Side-chain swaps in a minibinder against a CENP-V/GFA domain protein

The starting design is a 76-residue minibinder that lays two helices and a C-terminal loop against its target, a CENP-V/GFA domain-containing protein from Pseudomonadota. All structures and binding outcomes here are computed predictions, with no affinity measurements behind them.

Target sequence: MNMYTGSCLCGGVAFEIDGELEPIQVCHCQQCRKAQGTALVTNIPVETTQLRWVRGEDLLKGYESTPGKQRVFCRECGSPVLSRLESLPGVVRIRAGLLNEALVTRPAFHFYVDSACNWWSIDDDLPQYPAGRS

Starting design: LSKEEMQQLMEALQEIARELMEQLRRSKAAAASSGSSSSQQRRIRRQERRIEALRKIMRELRREYYERYGDDDFHQ

In silico complex, binder last:
Amino acid sequence: MNMYTGSCLCGGVAFEIDGELEPIQVCHCQQCRKAQGTALVTNIPVETTQLRWVRGEDLLKGYESTPGKQRVFCRECGSPVLSRLESLPGVVRIRAGLLNEALVTRPAFHFYVDSACNWWSIDDDLPQYPAGRS
Amino acid sequence: LSKEEMQQLMEALQEIARELMEQLRRSKAAAASSGSSSSQQRRIRRQERRIEALRKIMRELRREYYERYGDDDFHQ
Repeated sequence: MNMYTGSCLCGGVAFEIDGELEPIQVCHCQQCRKAQGTALVTNIPVETTQLRWVRGEDLLKGYESTPGKQRVFCRECGSPVLSRLESLPGVVRIRAGLLNEALVTRPAFHFYVDSACNWWSIDDDLPQYPAGRS
Repeated sequence: LSKEEMQQLMEALQEIARELMEQLRRSKAAAASSGSSSSQQRRIRRQERRIEALRKIMRELRREYYERYGDDDFHQ
């Protein structure tokens, strides 16, 4: 079974993910763009039973951006770490950029492309969804 | 299933997954302290396969949940 590691910018938060990673989801929604200051966000859904905090769980702080949705970051350095929904407590979306190892998984699709910024464009052939995948 | 019923099912599966992970942790600890036997290794592999099978089911259920109810959970 695979083991992946990740950490925030300052290293105060560190985690391990046990097992295979799902394909990367590319979100273009406005909340993601504002939360990270980027044109898009690359997320990996991770079951909470795969995730172990190695260090710094007490440095995590959440911001409730929409009722029932938390965006979690390191309070010391500001690095975004994950988001989660109260309606789906067994899964989190880890920010793929925090992972230390070379990844086997790849981007699978873009969603919320109707909210994409106008100064960056998608160059791949992956599926694009105007909003969520429903 | 209704949105609430799917959430309850996912929560129940999450509890089962936590129990299976705890069982695996105990099996690995026992193997580490005793220099691990063939039967302990087989038990560990069986436990790992069960966890992986459950994780696949949970992913599929989560995908169906998003397909049916995703817009309600992702306000812009």

On the binder's first helix, Met10 and Glu11 rest on the target's Leu88 and Pro89, and Gln14 hydrogen-bonds to its Thr48. The second helix faces acidic ground, where Arg55 pairs with target Asp18 and Arg62 with target Glu22 and Glu47. Further along, the binder's Tyr65 and Tyr66 lie against target Leu88, and its terminal loop reaches target Ser87, Cys29 and Tyr112.

Every swap is made in the binder. Each variant is built on, and compared with, the best design so far, called the reference.

1. Tyr65→Phe removes the hydroxyl from a second-helix ring that lies against target Leu88. Predicted binding is essentially unchanged, and the starting design remains the reference. Phenylalanine keeps the leucine contact, while the backbone of binder Phe74 gains a hydrogen bond to target Lys69. The ring, more than its hydroxyl, seems to be what suits this hydrophobic spot.

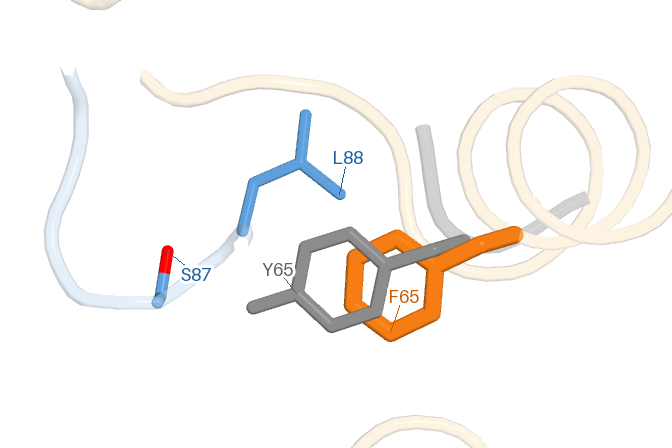
Tyr65→Phe beside target Ser87 and Leu88, with the old side chain gray, the new one orange and target residues blue. Each close-up shows one of several predicted models, with close polar atoms joined by dashes; the text counts only contacts that most of the models share.

2. Asp73→Leu replaces a terminal-loop residue that hydrogen-bonds to target Ser87. The variant underperforms in silico and is dropped. It cannot be placed reliably on the target, so its contacts are unknown, but a leucine side chain cannot accept that hydrogen bond and may be ill suited to a polar site.

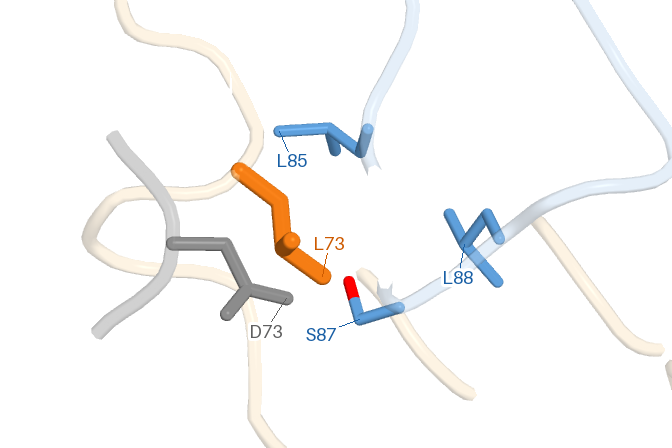
Asp73→Leu, overlaid on the reference pose, with target Leu85, Ser87 and Leu88.

3. Gln14→Arg and Arg62→Gln alter both helices. Gln14 hydrogen-bonds to target Thr48 and touches Gly90, while Arg62 forms salt bridges with target Glu22 and Glu47 and leans on Val91. The pair ties with the reference by the score and is not kept. Arg14 lies against target Thr49 and Gly90, Gln62 retains only Val91, and binder Met21 reaches target Asp18. Either the lost polar bonds matter little or the new packing offsets them.

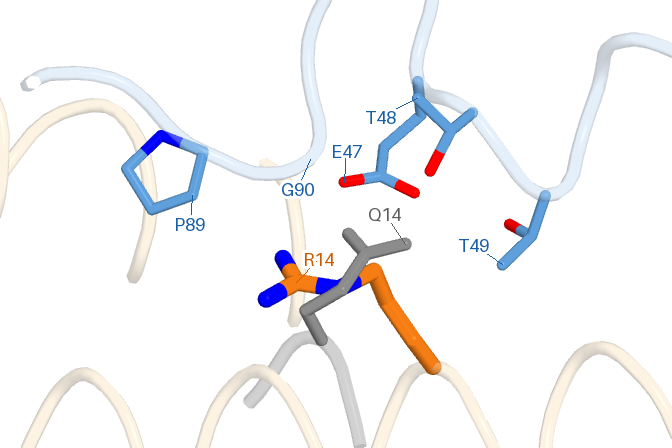
Gln14→Arg among target Glu47, Thr48, Thr49, Pro89 and Gly90.

4. Glu11→Ser shortens a first-helix side chain that rests on target Pro89. The complex is predicted to be about as stable as before, so the reference stands. Serine makes no lasting contact with the target, which suggests that the glutamate's contact contributes little.

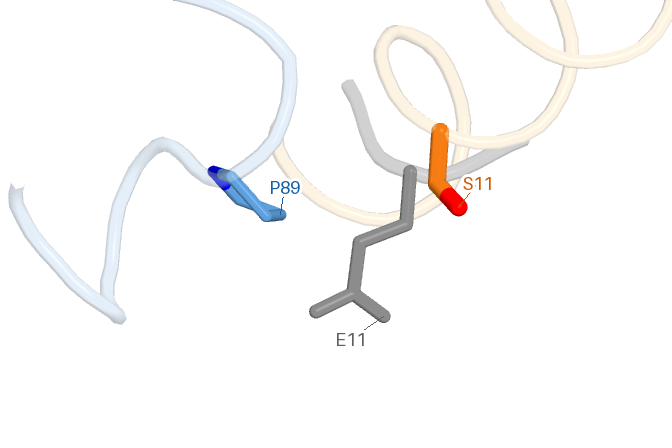
Glu11→Ser next to target Pro89.

5. Met21→His changes a first-helix residue that only grazes target Thr49, and Tyr65→Gly removes the ring lying on target Leu88. Together they are predicted to diminish binding, and both are discarded. No dependable pose emerges. Glycine would leave the leucine less covered and could loosen the second helix, although the histidine may share the blame.

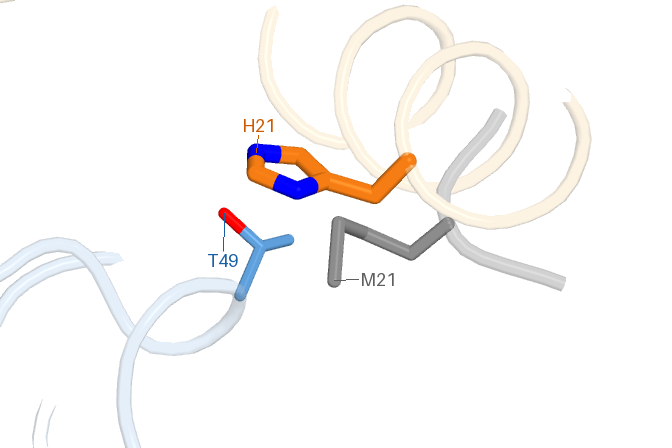
Met21→His near target Thr49.

6. Glu11→Arg reverses the charge beside target Pro89, and Met58→Gln puts a polar group where the second helix presses on target Glu47. This variant outperforms in silico and becomes the reference. Arg11 still rests on the proline, Gln58 only brushes the glutamate, and binder Glu52 no longer sits close to the like-charged target Glu20. Less repulsion and a more positive binder may suit this acidic surface, but neither swap can be credited separately.

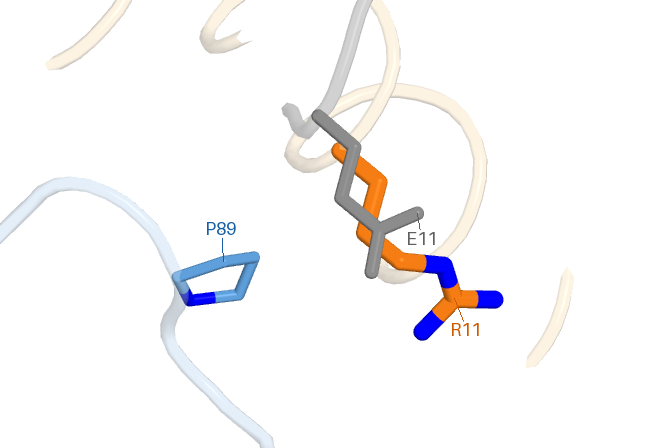
Glu11→Arg next to target Pro89.

7. Phe74→Gly strips the terminal loop of a ring that lies against target Thr66. The swap is predicted to stabilize the complex and is carried forward. The glycine backbone hydrogen-bonds to that threonine, and the backbones of binder Asp71 and Asp73 bond to target Arg133 and Lys69. Binder Arg55 also gains packing on target Thr49. Glycine's small size and flexibility probably let the loop settle where its main chain can find partners.

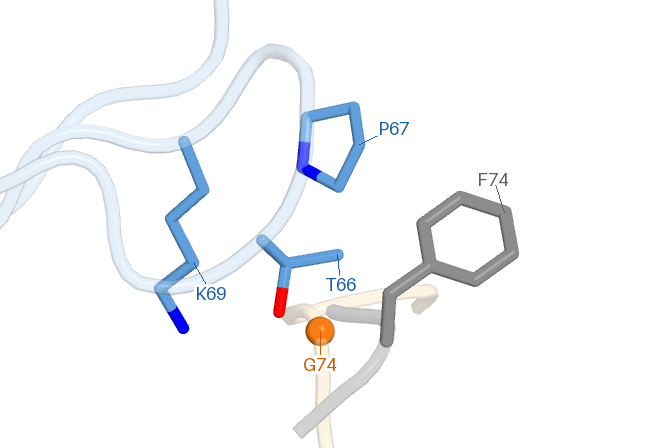
Phe74→Gly with target Thr66, Pro67 and Lys69.

8. Gln7→Met alters a first-helix residue in faint contact with target Ser87, and Arg59→Pro replaces a second-helix residue lying against target Glu22 and Glu47. The result is inferior by the score and is set aside. Met7 settles on the serine, while Pro59 keeps only Glu22. Among other shifts, binder Arg11, Met21 and Arg55 lose their packing on target Pro89, Thr49 and Glu47, respectively. Proline may strain the helix, and it removes a positive charge near acids, though its effect is not isolated.

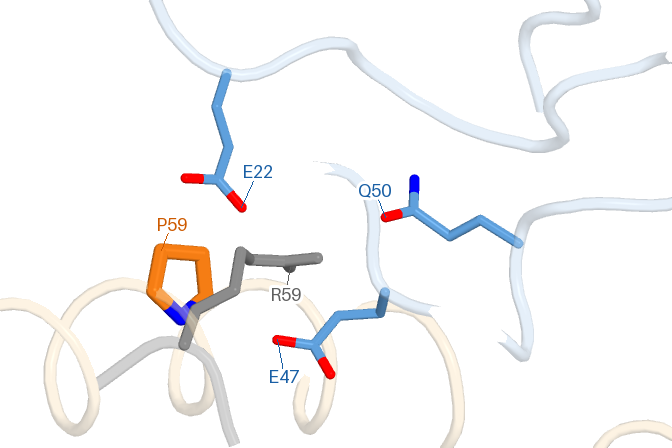
Arg59→Pro facing target Glu22, Glu47 and Gln50.

9. Arg59→Glu reverses the charge next to target Glu22 and Glu47, while His75→Ile replaces a loop residue nestled against target Cys27, Cys29 and Tyr112. The pair is predicted to diminish binding sharply, and the reference is retained. The variant has no trustworthy pose. Repulsion among the glutamates is a plausible cause, as is the poor fit of a branched side chain where a flat, polar ring lay.

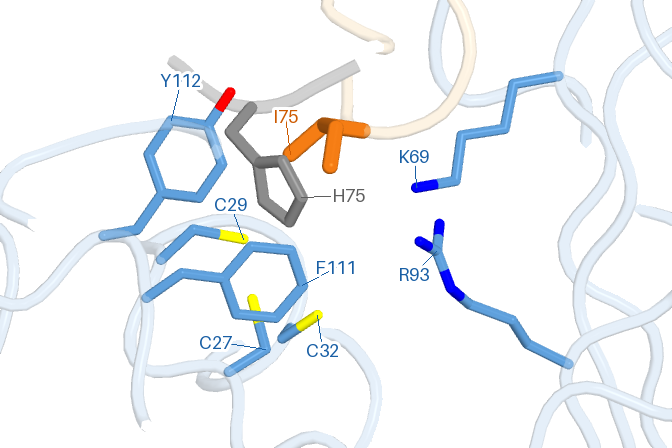
His75→Ile, overlaid on the reference pose, with target Cys27, Cys29, Lys69, Arg93 and Tyr112 among the residues drawn.

10. Asp71→Ala trims a loop residue that forms a salt bridge with target Arg93, touches Phe111 and Arg133, and bonds to the Arg133 backbone. The variant performs on a par in silico and is not adopted. Alanine's backbone bonds to target Tyr112 instead, and binder Asp73 loses its packing on target Arg93. Binder Met10 and Gln58 gain contact with target Pro89 and Glu47, so small rearrangements may compensate for the missing salt bridge.

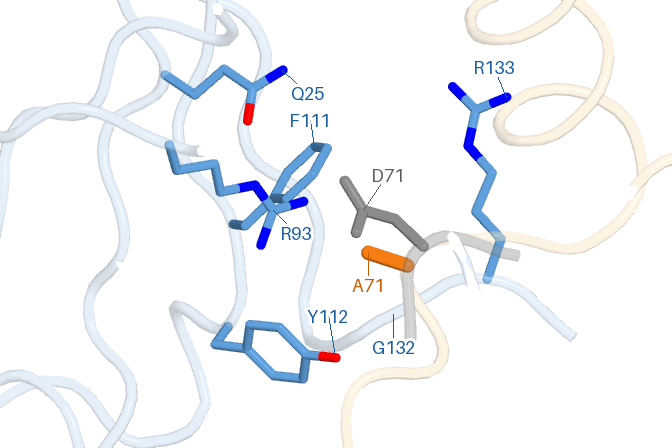
Asp71→Ala among target Gln25, Arg93, Phe111, Tyr112, Gly132 and Arg133.

11. Arg55→His and Arg62→Met both fall in the second helix. Arg55 pairs with target Asp18, hydrogen-bonds to Thr49 and lies along Glu47 and Gln50, while Arg62 bridges target Glu22 and Glu47 and touches Val91. The swaps are predicted to destabilize the complex severely and are not kept. The binder's placement becomes uncertain. Removing both positive charges from an acidic face may be too costly, but the separate effects are unknown.

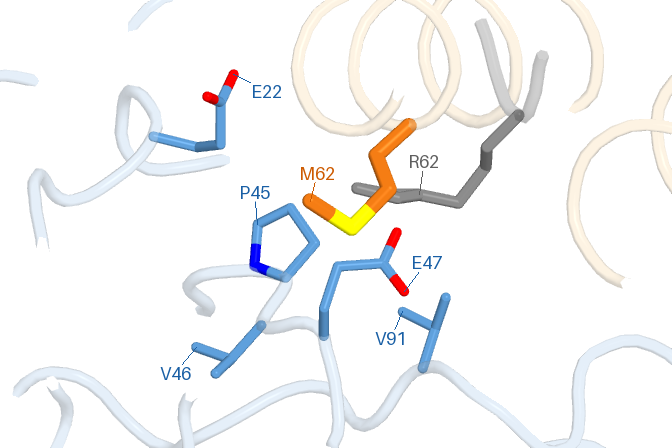
Arg62→Met with target Glu22, Pro45, Val46, Glu47 and Val91.

12. Lys28→Ala changes a first-helix position that has no persistent contact with the target. The variant is superior by the score and takes over as the reference. Alanine makes no steady contact either. Binder Met10 gains packing on target Pro89, and binder Asp71 loses packing on target Arg133, which hardly explains the result. Alanine's preference for helices may steady the binder's own fold.

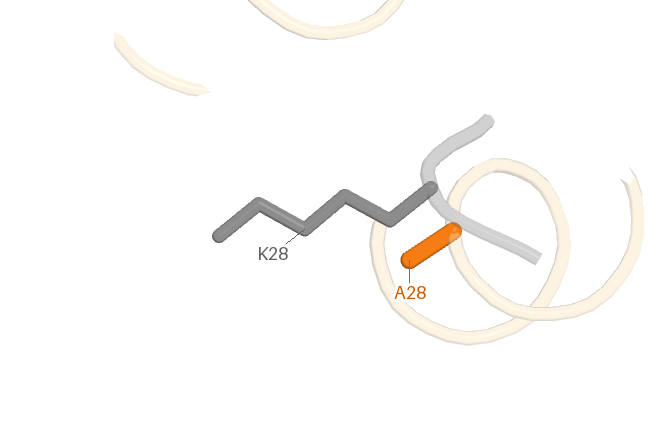
Lys28→Ala, with no target residue near enough to be drawn.

13. Arg55→Trp puts a large aromatic ring in place of the arginine that pairs with target Asp18, bonds to Thr49 and lies along Glu47 and Gln50. It underperforms badly in silico, leaving the reference in place. No credible pose is found. In this sequence, the ring apparently fails to make up for the arginine's charge and hydrogen bonds.

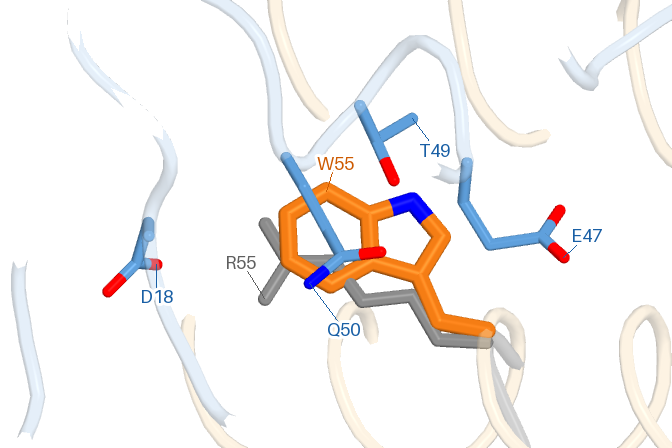
Arg55→Trp, overlaid on the reference pose, with target Asp18, Glu47, Thr49 and Gln50.

14. Asp72→Asn neutralizes a loop residue whose backbone hydrogen-bonds to target Tyr112. The swap is predicted to diminish binding and is dropped. Asparagine still bonds to the tyrosine, but its neighbors suffer: binder Asp71 loses a salt bridge to target Arg133, and binder Asp73 loses its backbone bond to target Lys69 and its packing on Arg93. The negative charge may help hold the loop against this basic patch.

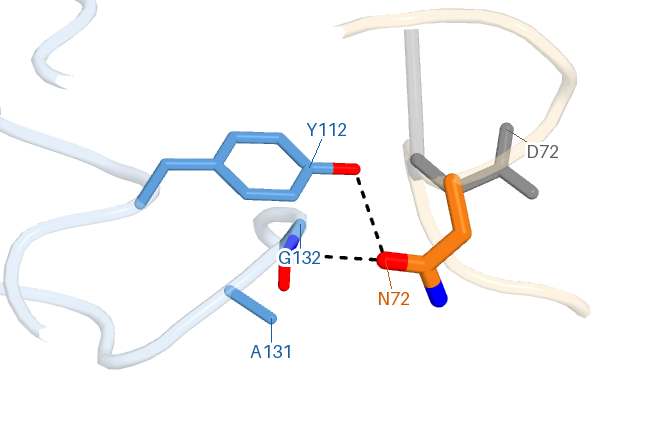
Asp72→Asn beside target Tyr112, Ala131 and Gly132.

15. Arg55→Lys keeps a positive charge at the position that engages target Asp18, Glu47, Thr49 and Gln50. The variant is far inferior by the score and is discarded. Its binding mode is left unresolved. Charge alone seems insufficient here, perhaps because lysine lacks the broad, flat end with which arginine both packs and donates hydrogen bonds.

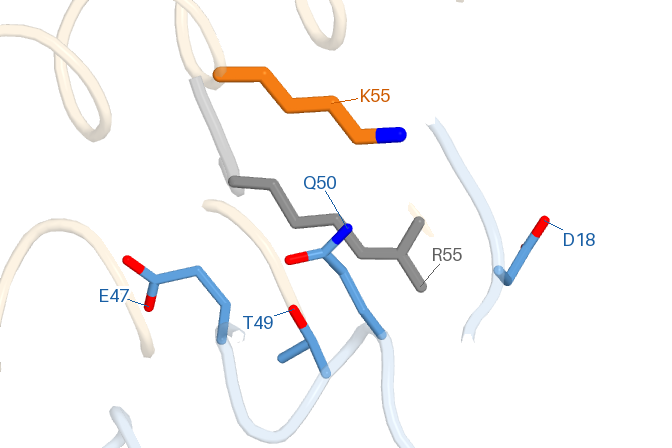
Arg55→Lys with target Asp18, Glu47, Thr49 and Gln50.

16. Gln14→Asp shortens and charges the side chain that bonds to target Thr48 and touches Gly90, and Arg55→Trp again replaces the partner of target Asp18 and Thr49. The combination is predicted to boost binding and becomes the reference. Asp14 keeps the glutamine's contacts. Trp55 spreads over target Met1, Asp18, Glu47, Thr49 and Gln50 and hydrogen-bonds to the threonine, on which binder Ala17 and Arg18 now also pack. Since tryptophan alone fares so poorly on the same reference, Asp14 makes the difference, perhaps by seating the first helix so that the ring fits. Asp14 is not tested by itself.

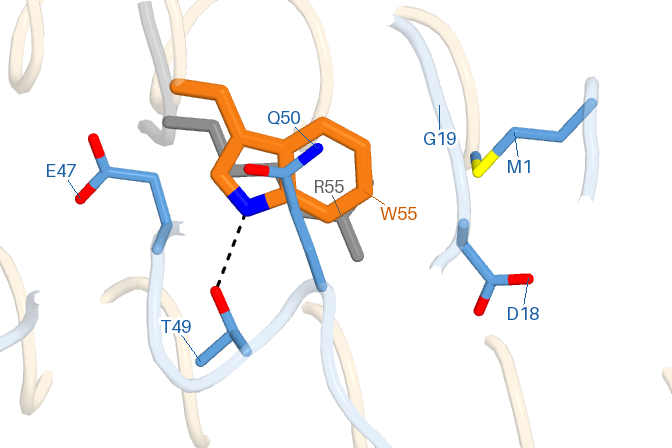
Arg55→Trp among target Met1, Asp18, Gly19, Glu47, Thr49 and Gln50.

This last variant is the best overall, far superior to the starting design by the score, and its interface is predicted with confidence. It carries Glu11→Arg, Gln14→Asp, Lys28→Ala, Arg55→Trp, Met58→Gln and Phe74→Gly.

Final design: LSKEEMQQLMRALDEIARELMEQLRRSAAAAASSGSSSSQQRRIRRQERRIEALWKIQRELRREYYERYGDDDGHQ

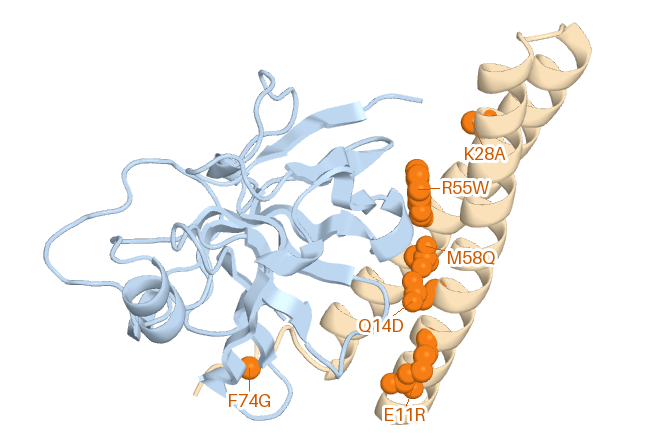
The whole final complex, with the target pale blue, the binder pale orange and side chains that differ from the start as orange spheres.

The predictions favor a binder that surrounds the target's Thr48 and Thr49 from both helices. Binder position 55 is especially sensitive and appears to need a broad, flat side chain that can donate a hydrogen bond: arginine, or tryptophan when Asp14 accompanies it. Lysine, and tryptophan without that partner, are strongly disfavored.

Near target Glu22 and Glu47, the best design keeps Arg59 and Arg62, although one variant tolerates Gln62. Variants with proline or glutamate at 59, or methionine at 62, fare worse, always alongside another swap. Target Leu88 is covered by binder Met10, Tyr65 and Tyr66, with phenylalanine serving equally at 65 and glycine there under suspicion. Arg11 with Gln58 is favored as a pair, as is alanine at 28, away from the interface.

Against the target's Lys69, Arg93 and Arg133, the predictions favor an acidic, pliable terminal loop, with glycine at 74 and His75 retained beside target Cys29 and Tyr112. Asp71 can give way to alanine, but asparagine at 72 and leucine at 73 are best avoided.